A nanobody against a Bacteroidota rubredoxin-like protein

The starting design was a nanobody that sat against a rubredoxin-like domain-containing protein from Bacteroidota, holding it with two binding loops, CDR2 and CDR3. All structures and outcomes described here were predicted by computation, and none was measured. Residues are numbered sequentially along each chain, without an antibody numbering scheme.

Target sequence: MTIASCFACGEFKVGAFTPCPACGNAPATLEQEAQSLALTDHYLAPEELEHVRQQAAVGQPIHIDPVFYEQLLQTLRDERTARANRPWWKFW

Starting nanobody: EVQLVESGGGLVQAGDSLRLSCTASGRTSDIQTVAWFRQAPGKEREFVSVIRLLSGITDYADSVRGRFSISADSAKNTVYLQMNSLKPEDTAVYYCAVRLEFVVRPSRSEKYYDHWGQGTQVTVSS

Predicted structure:
Amino acid sequence: MTIASCFACGEFKVGAFTPCPACGNAPATLEQEAQSLALTDHYLAPEELEHVRQQAAVGQPIHIDPVFYEQLLQTLRDERTARANRPWWKFW
Amino acid sequence: EVQLVESGGGLVQAGDSLRLSCTASGRTSDIQTVAWFRQAPGKEREFVSVIRLLSGITDYADSVRGRFSISADSAKNTVYLQMNSLKPEDTAVYYCAVRLEFVVRPSRSEKYYDHWGQGTQVTVSS
Repeated sequence: MTIASCFACGEFKVGAFTPCPACGNAPATLEQEAQSLALTDHYLAPEELEHVRQQAAVGQPIHIDPVFYEQLLQTLRDERTARANRPWWKFW
Repeated sequence: EVQLVESGGGLVQAGDSLRLSCTASGRTSDIQTVAWFRQAPGKEREFVSVIRLLSGITDYADSVRGRFSISADSAKNTVYLQMNSLKPEDTAVYYCAVRLEFVVRPSRSEKYYDHWGQGTQVTVSS
């Protein structure tokens, strides 16, 4: 079970890509997906997730290290390419 | 403003230990991340260690992992670098650096740190 801070409003939700119960947003682009992955308990301790929520609540920007962000983007691009090349019969 | 003072450097023999201190003054409540970097003669400055103050999570360069330990004493506004089993290749000027804004997964890159100390020399003879 992944705990995430919403990329749009900062409120806690279950799953990085799920619609936020507070604001309704879900990531729609690779950039928003990468941002959403960065704001999870896979990379942030509980104290850091709470800090992100508080910053978003007062409109402060959430800074993500650009090298880390690009690594997440590349992972998502690679996963998208792998899905596109999968034989359709493997989706069974 | 934030000011950083390193101390604890010196001349030691291989195998010895040293503890470096980085004491912050000024507007210290905004400090989110503290890192140590080092620069040997003729080389570029390199990452040594980092501590994320909100969580206490630490990270280390591969060359020092298992030998160096970073810790913080928030009551004294001081971060320590305990350096054990020192080797001649650890000879360098050691700098502490701070980031004032929270950054998800702070970078090992020196360009992301806002304030730097003037450095303290560590010399390890064989």

CDR2 faced a helix of the target. Binder R52 formed a salt bridge with target E48 and a hydrogen bond to the backbone of target Y43, while binder L54 and S55 lay against the same helix. CDR3 reached from that helix to the target's loop at H63 to D65 and on to P66 and F68. Each mutant carried one mutation and was compared with the parent sequence, meaning the best design up to that point.

The mutation F102M, in CDR3, made the modelled interface deteriorate sharply. The phenylalanine had rested against target L44, E48, H51 and V52, a largely nonpolar patch along the helix, and with methionine no reliable binding arrangement was predicted. Methionine is also hydrophobic, but its narrow, flexible chain probably could not cover the patch as a broad, rigid ring did.

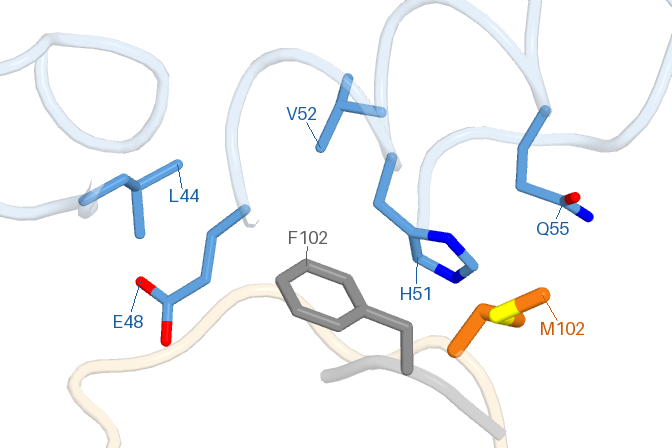
F102M beside target L44, E48, H51, V52 and Q55, with the old side chain gray, the new one orange and target residues blue. In every panel, a dashed line is a polar contact in that particular model; only those that persist from model to model count as bonds in the text.

With I57F, in CDR2, the modelled interface improved. The isoleucine had only grazed target A45, and the phenylalanine made no lasting contact with the target. Nearby, binder R52 gained packing against target E48 but gave up its hydrogen bond to the backbone of target Y43, and binder L54 came to rest on target E47. The benefit may therefore have been indirect, arising from how CDR2 settled on the helix. I57F was carried forward.

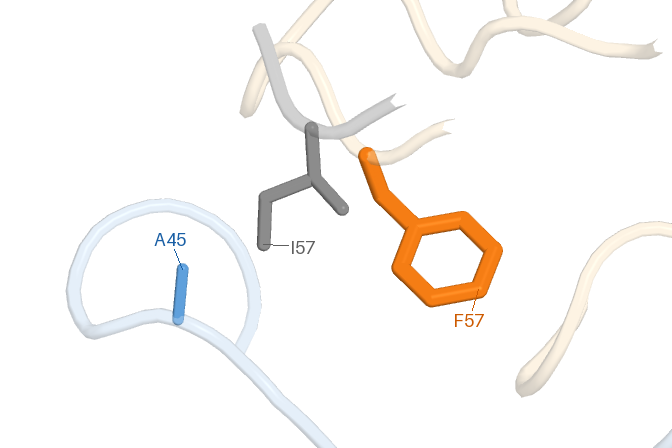
I57F shown with target A45.

The modelled interface improved when S109N was introduced into CDR3. Neither serine nor asparagine touched the target consistently, and the only new contact lay in another loop, between binder S55 and target E47. Asparagine might have influenced the shape of CDR3, but the contacts offered no clear explanation. S109N joined I57F in the parent sequence.

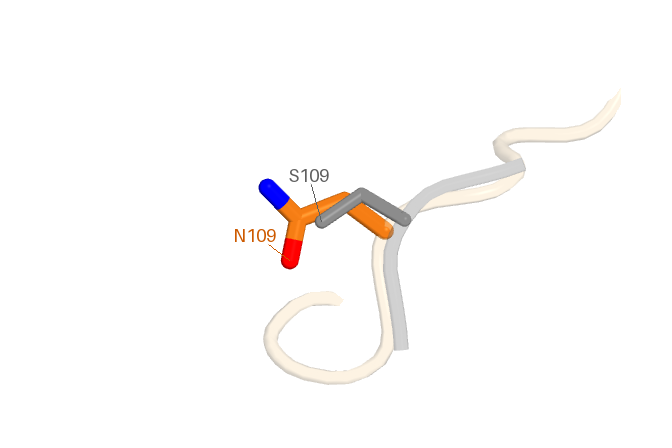
S109N, with no target residue near enough to be drawn.

Y112D, further along CDR3, brought a large deterioration of the modelled interface. The tyrosine had packed against target P66, a favorable pairing of an aromatic ring with a proline ring. Aspartate lost that contact and put a negative charge near target D65. The hydrogen bond from binder S107 to that same aspartate disappeared, as did the contact of binder S55 with target E47. Lost packing and charge repulsion probably both contributed.

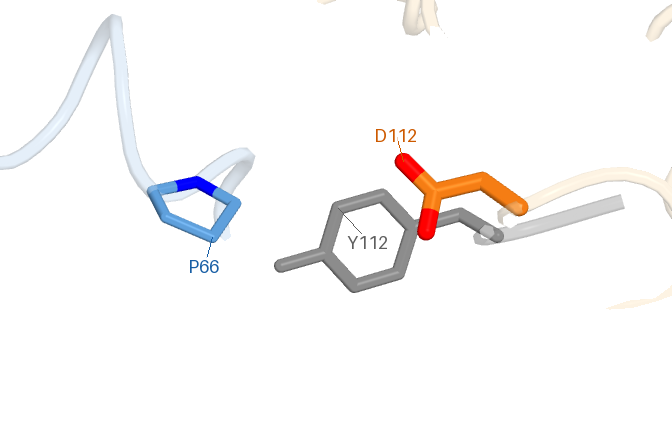
Y112D shown with target P66.

In the R105G mutant, the modelled interface deteriorated markedly. This CDR3 arginine had lain against target F68, whereas glycine merely brushed target D65 and F68. Binder P106 took up packing on F68, but binder S107 lost its hydrogen bond to target D65, and binder R52 and S55 lost packing on the helix. Removing the side chain and freeing the backbone seemed to disturb the fit well beyond the mutated position.

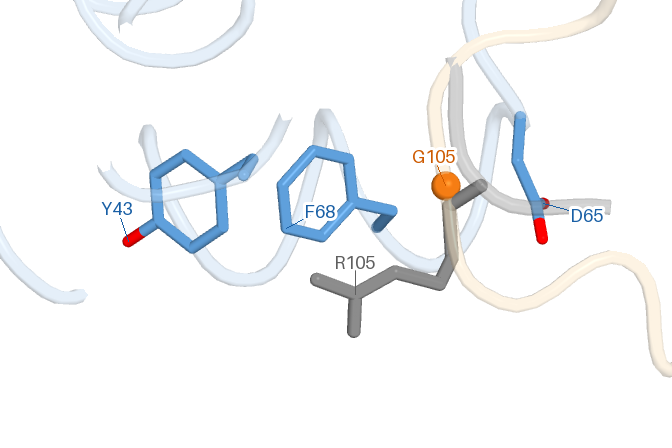
R105G shown with target Y43, D65 and F68.

F57R, in CDR2, caused the modelled interface to deteriorate substantially. Unlike the phenylalanine, the arginine did pack against the target, at A45, but binder L54 and S55 both lost touch with target E47. The new contact may have come at the expense of the way the loop sat as a whole, and phenylalanine was retained.

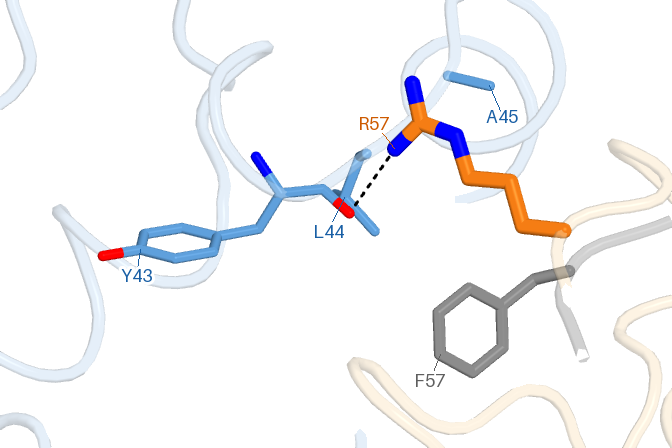
F57R shown with target Y43, L44 and A45.

The modelled interface deteriorated greatly with R105L. Leucine might have been expected to replace the arginine's packing on target F68, yet the prediction could no longer place the nanobody with confidence. Together with the glycine mutant, this suggested that the position needed more than a nonpolar surface, perhaps the reach of arginine or its positive charge on this acidic face of the target.

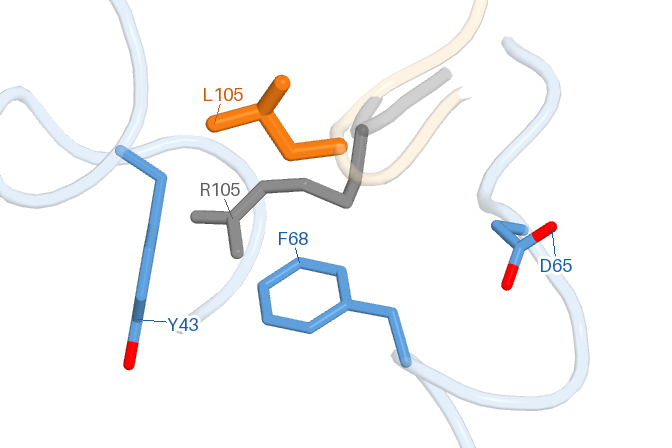
R105L shown with target Y43, D65 and F68.

Introducing S55D into CDR2 led to a severe deterioration of the modelled interface. The serine had packed against target E47 and E48 and formed a hydrogen bond with E48, while the mutant had no dependable pose. A serine hydroxyl can donate a hydrogen bond to a carboxylate. Aspartate normally cannot, and it would probably have been repelled by both glutamates.

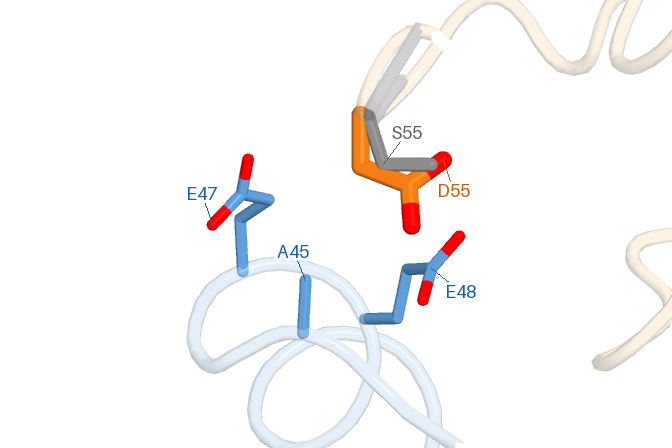
S55D laid onto the parent's pose, with target A45, E47 and E48.

For S107Q, in CDR3, the modelled interface deteriorated by a wide margin. The serine had been hydrogen-bonded to target D65, and no convincing arrangement emerged with glutamine. Glutamine can also donate hydrogen bonds, but its amide lies much farther from the backbone, so it may have been too long for the spacing between the two chains.

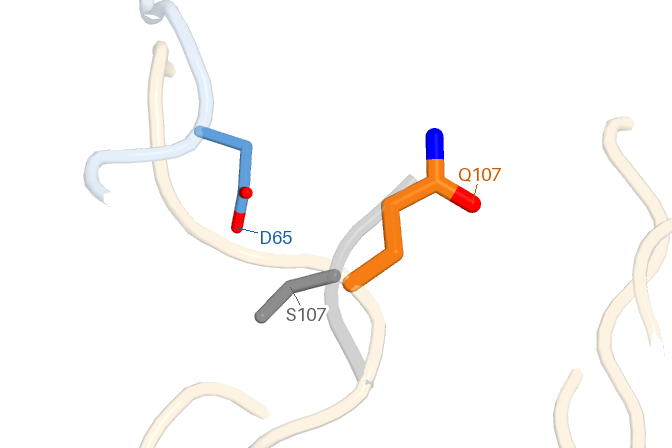
S107Q laid onto the parent's pose, with target D65.

The mutation V104H made the modelled interface deteriorate drastically. This CDR3 valine had nestled among target A38, L44, I64 and F68, while its backbone formed hydrogen bonds with the backbone of target H63 and D65. The histidine mutant could not be positioned reliably. A larger, polar ring was probably a poor fit for this hydrophobic pocket, particularly with the backbone pairing leaving it little freedom to move.

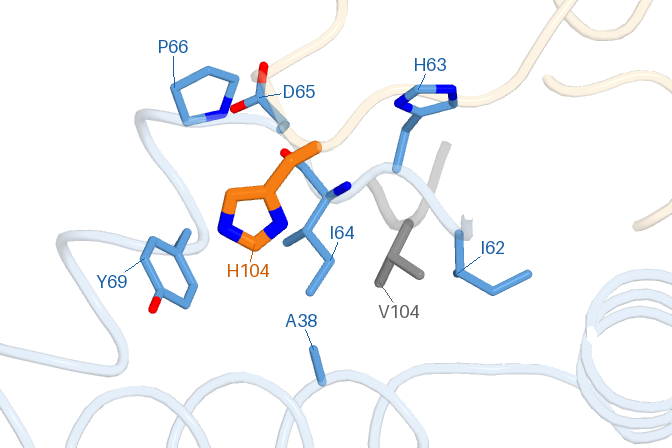
V104H laid onto the parent's pose, with target A38, I62, H63, I64, D65, P66 and Y69.

With S107G, the modelled interface deteriorated steeply. Glycine had no hydroxyl for the hydrogen bond to target D65 and only skimmed that residue, and binder S55 also slipped off target E47. Since both a longer side chain and the absence of one had fared badly, position 107 appeared to need a short hydrogen-bond donor.

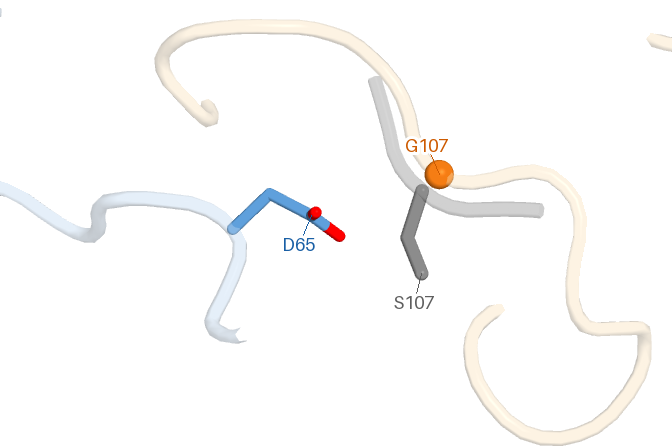
S107G shown with target D65.

A large deterioration of the modelled interface followed L54H, in CDR2. The leucine had spread across target E47, E48 and H51, whereas histidine kept just a faint contact with E47, and binder S55 lost its own packing there. Charged and polar residues still expose carbon surfaces, and the branched leucine seemed to fit these better than a flat, polar ring did.

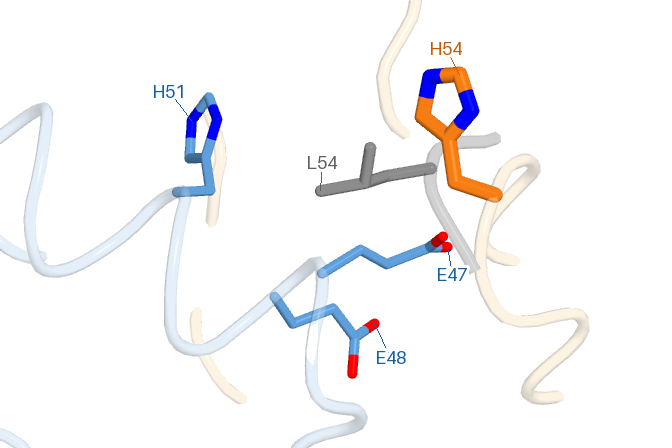
L54H shown with target E47, E48 and H51.

When R52K was made in CDR2, the modelled interface improved. Lysine preserved the salt bridge to target E48, although it lacked the arginine's packing on that residue, and binder S55 no longer packed on target E47. These losses did not explain the gain, and they showed that the S55 contact with E47 was dispensable. The smaller charged group may simply have been easier to accommodate. R52K entered the parent sequence alongside I57F and S109N.

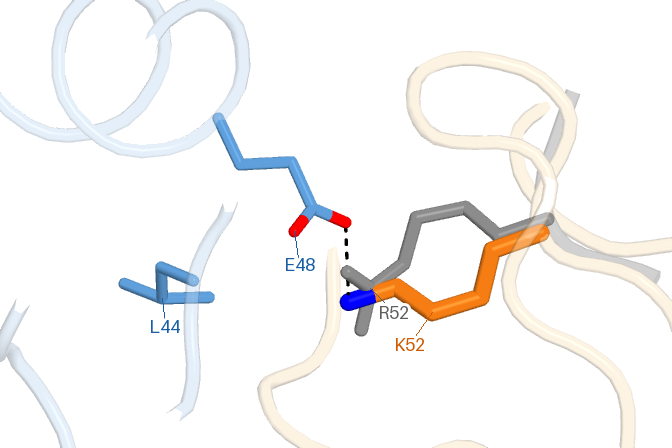
R52K shown with target L44 and E48.

The same exchange at the base of CDR3, R99K, made the modelled interface deteriorate heavily. The arginine had made only marginal contact with target H63, and lysine made no stable contact. Further along the loop, binder V103 lost its packing on target I64 and D65, and binder V104 lost its packing on I64. The arginine may have been bracing CDR3 in a way that positive charge alone could not reproduce.

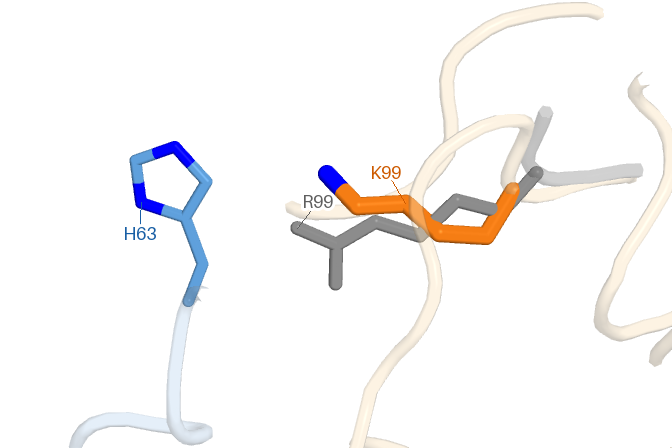
R99K shown with target H63.

F57R was tried again, now with lysine at binder position 52, and the modelled interface deteriorated considerably. Where phenylalanine had no persistent contact, arginine packed on target A45 and formed a hydrogen bond to the backbone of target Y43. Binder K52 also gained packing on target E48. The contacts thus failed to account for the result, though the two arginine mutants together suggested that the phenylalanine served the binder's own structure.

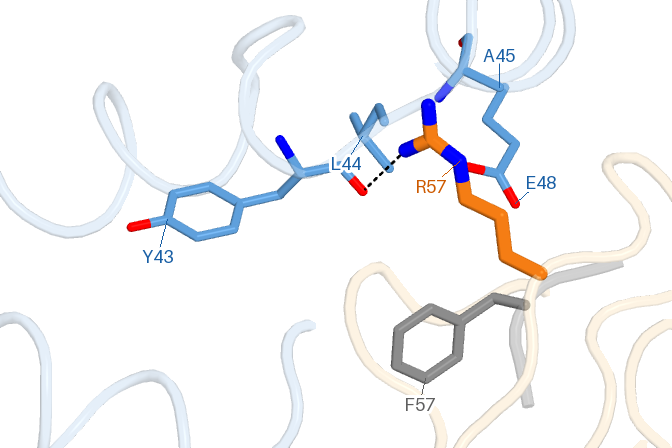
F57R shown with target Y43, L44, A45 and E48.

V103I, in CDR3, left the modelled interface essentially unchanged. Isoleucine lay against target H63, I64 and D65 just as valine had. Both side chains branch close to the backbone and suit an extended chain, and the extra carbon apparently found room without adding anything useful. The parent sequence kept its valine.

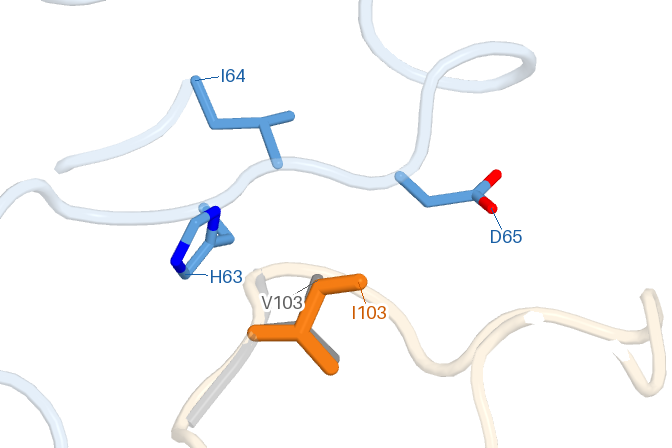
V103I shown with target H63, I64 and D65.

With V104I, one residue along, the modelled interface deteriorated. Isoleucine still packed on target A38, L44 and I64 and newly reached target I62, but it lost F68. Of the two backbone hydrogen-bond partners, target H63 remained and D65 did not. The setback was milder than with histidine, consistent with a pocket that accepted nonpolar chemistry but had little room for anything larger than valine.

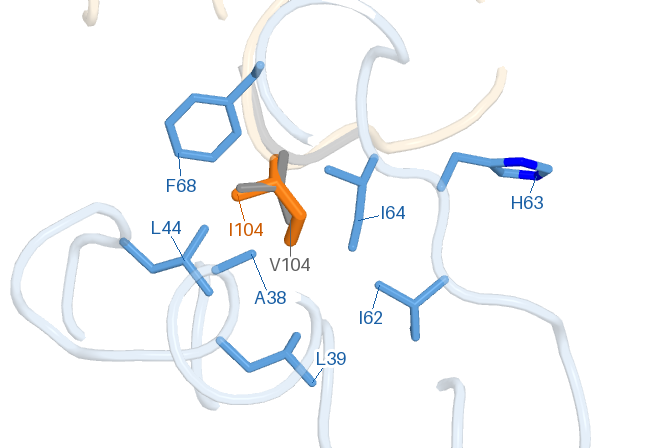
V104I shown with target A38, L39, L44, I62, H63, I64 and F68.

The modelled interface deteriorated strongly in the R105N mutant. In the parent sequence at this stage, the arginine packed against target Y43 and F68 and formed a hydrogen bond to the backbone of Y43. Asparagine yielded no trustworthy pose. Although polar, it was probably too short to do both jobs, and its result agreed with those for glycine and leucine in pointing to a need for length, positive charge or both.

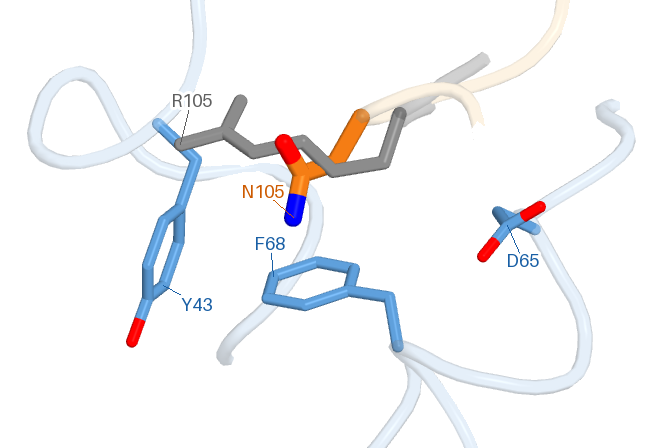
R105N shown with target Y43, D65 and F68.

F102L resulted in a major deterioration of the modelled interface. Once the ring lying on target L44, E48, H51 and V52 was replaced, the prediction settled on no reliable arrangement. Leucine and methionine had now both failed to substitute, which suggested that the size and flat shape of phenylalanine mattered beyond its hydrophobicity.

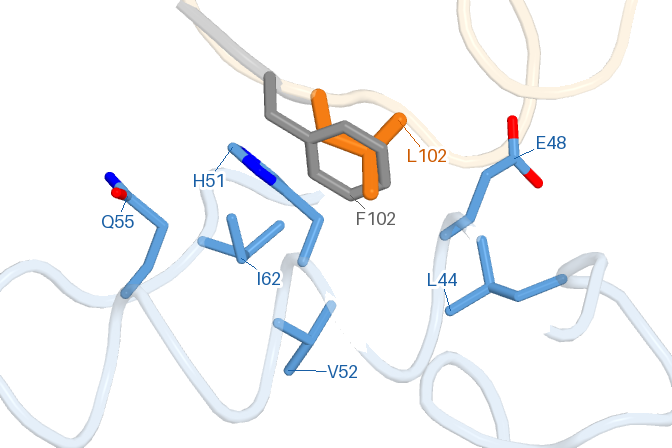
F102L shown with target L44, E48, H51, V52, Q55 and I62.

The best design overall combined I57F, S109N and R52K. Its modelled interface was greatly improved over that of the starting design and was predicted with confidence.

Final nanobody: EVQLVESGGGLVQAGDSLRLSCTASGRTSDIQTVAWFRQAPGKEREFVSVIKLLSGFTDYADSVRGRFSISADSAKNTVYLQMNSLKPEDTAVYYCAVRLEFVVRPSRNEKYYDHWGQGTQVTVSS

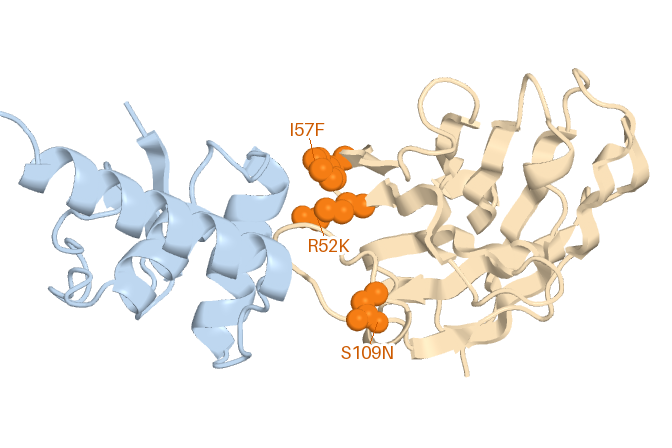
The final complex, with the target pale blue, the binder pale orange and the side chains that differ from the start as orange spheres.

The predictions favored a binder whose CDR3 carried the hydrophobic center of the interface. That meant an aromatic ring at position 102 over target L44, H51 and V52, and valine at 104 in the pocket of target A38, L44, I64 and F68, with its backbone paired to target H63 and D65. Position 103 accepted valine or isoleucine. Around this center they favored arginine at 105 against target Y43 and F68, a short donor at 107 for target D65, and tyrosine at 112 on target P66. Binder E101 kept its hydrogen bond to target H63 but was never varied.

On the acidic helix, the predictions favored lysine at binder position 52 and serine at 55, both engaging target E48, with leucine at 54 lying alongside. They also favored F57, R99 and N109, binder residues that made little or no contact and may have shaped the loops. They disfavored negative charge near target E47, E48 or D65, added bulk at 104, nonaromatic replacements at 102, histidine at 54 and shorter side chains at 105. Arginine at 57 was disfavored even when it added contacts, so a new contact alone was no assurance of better predicted binding.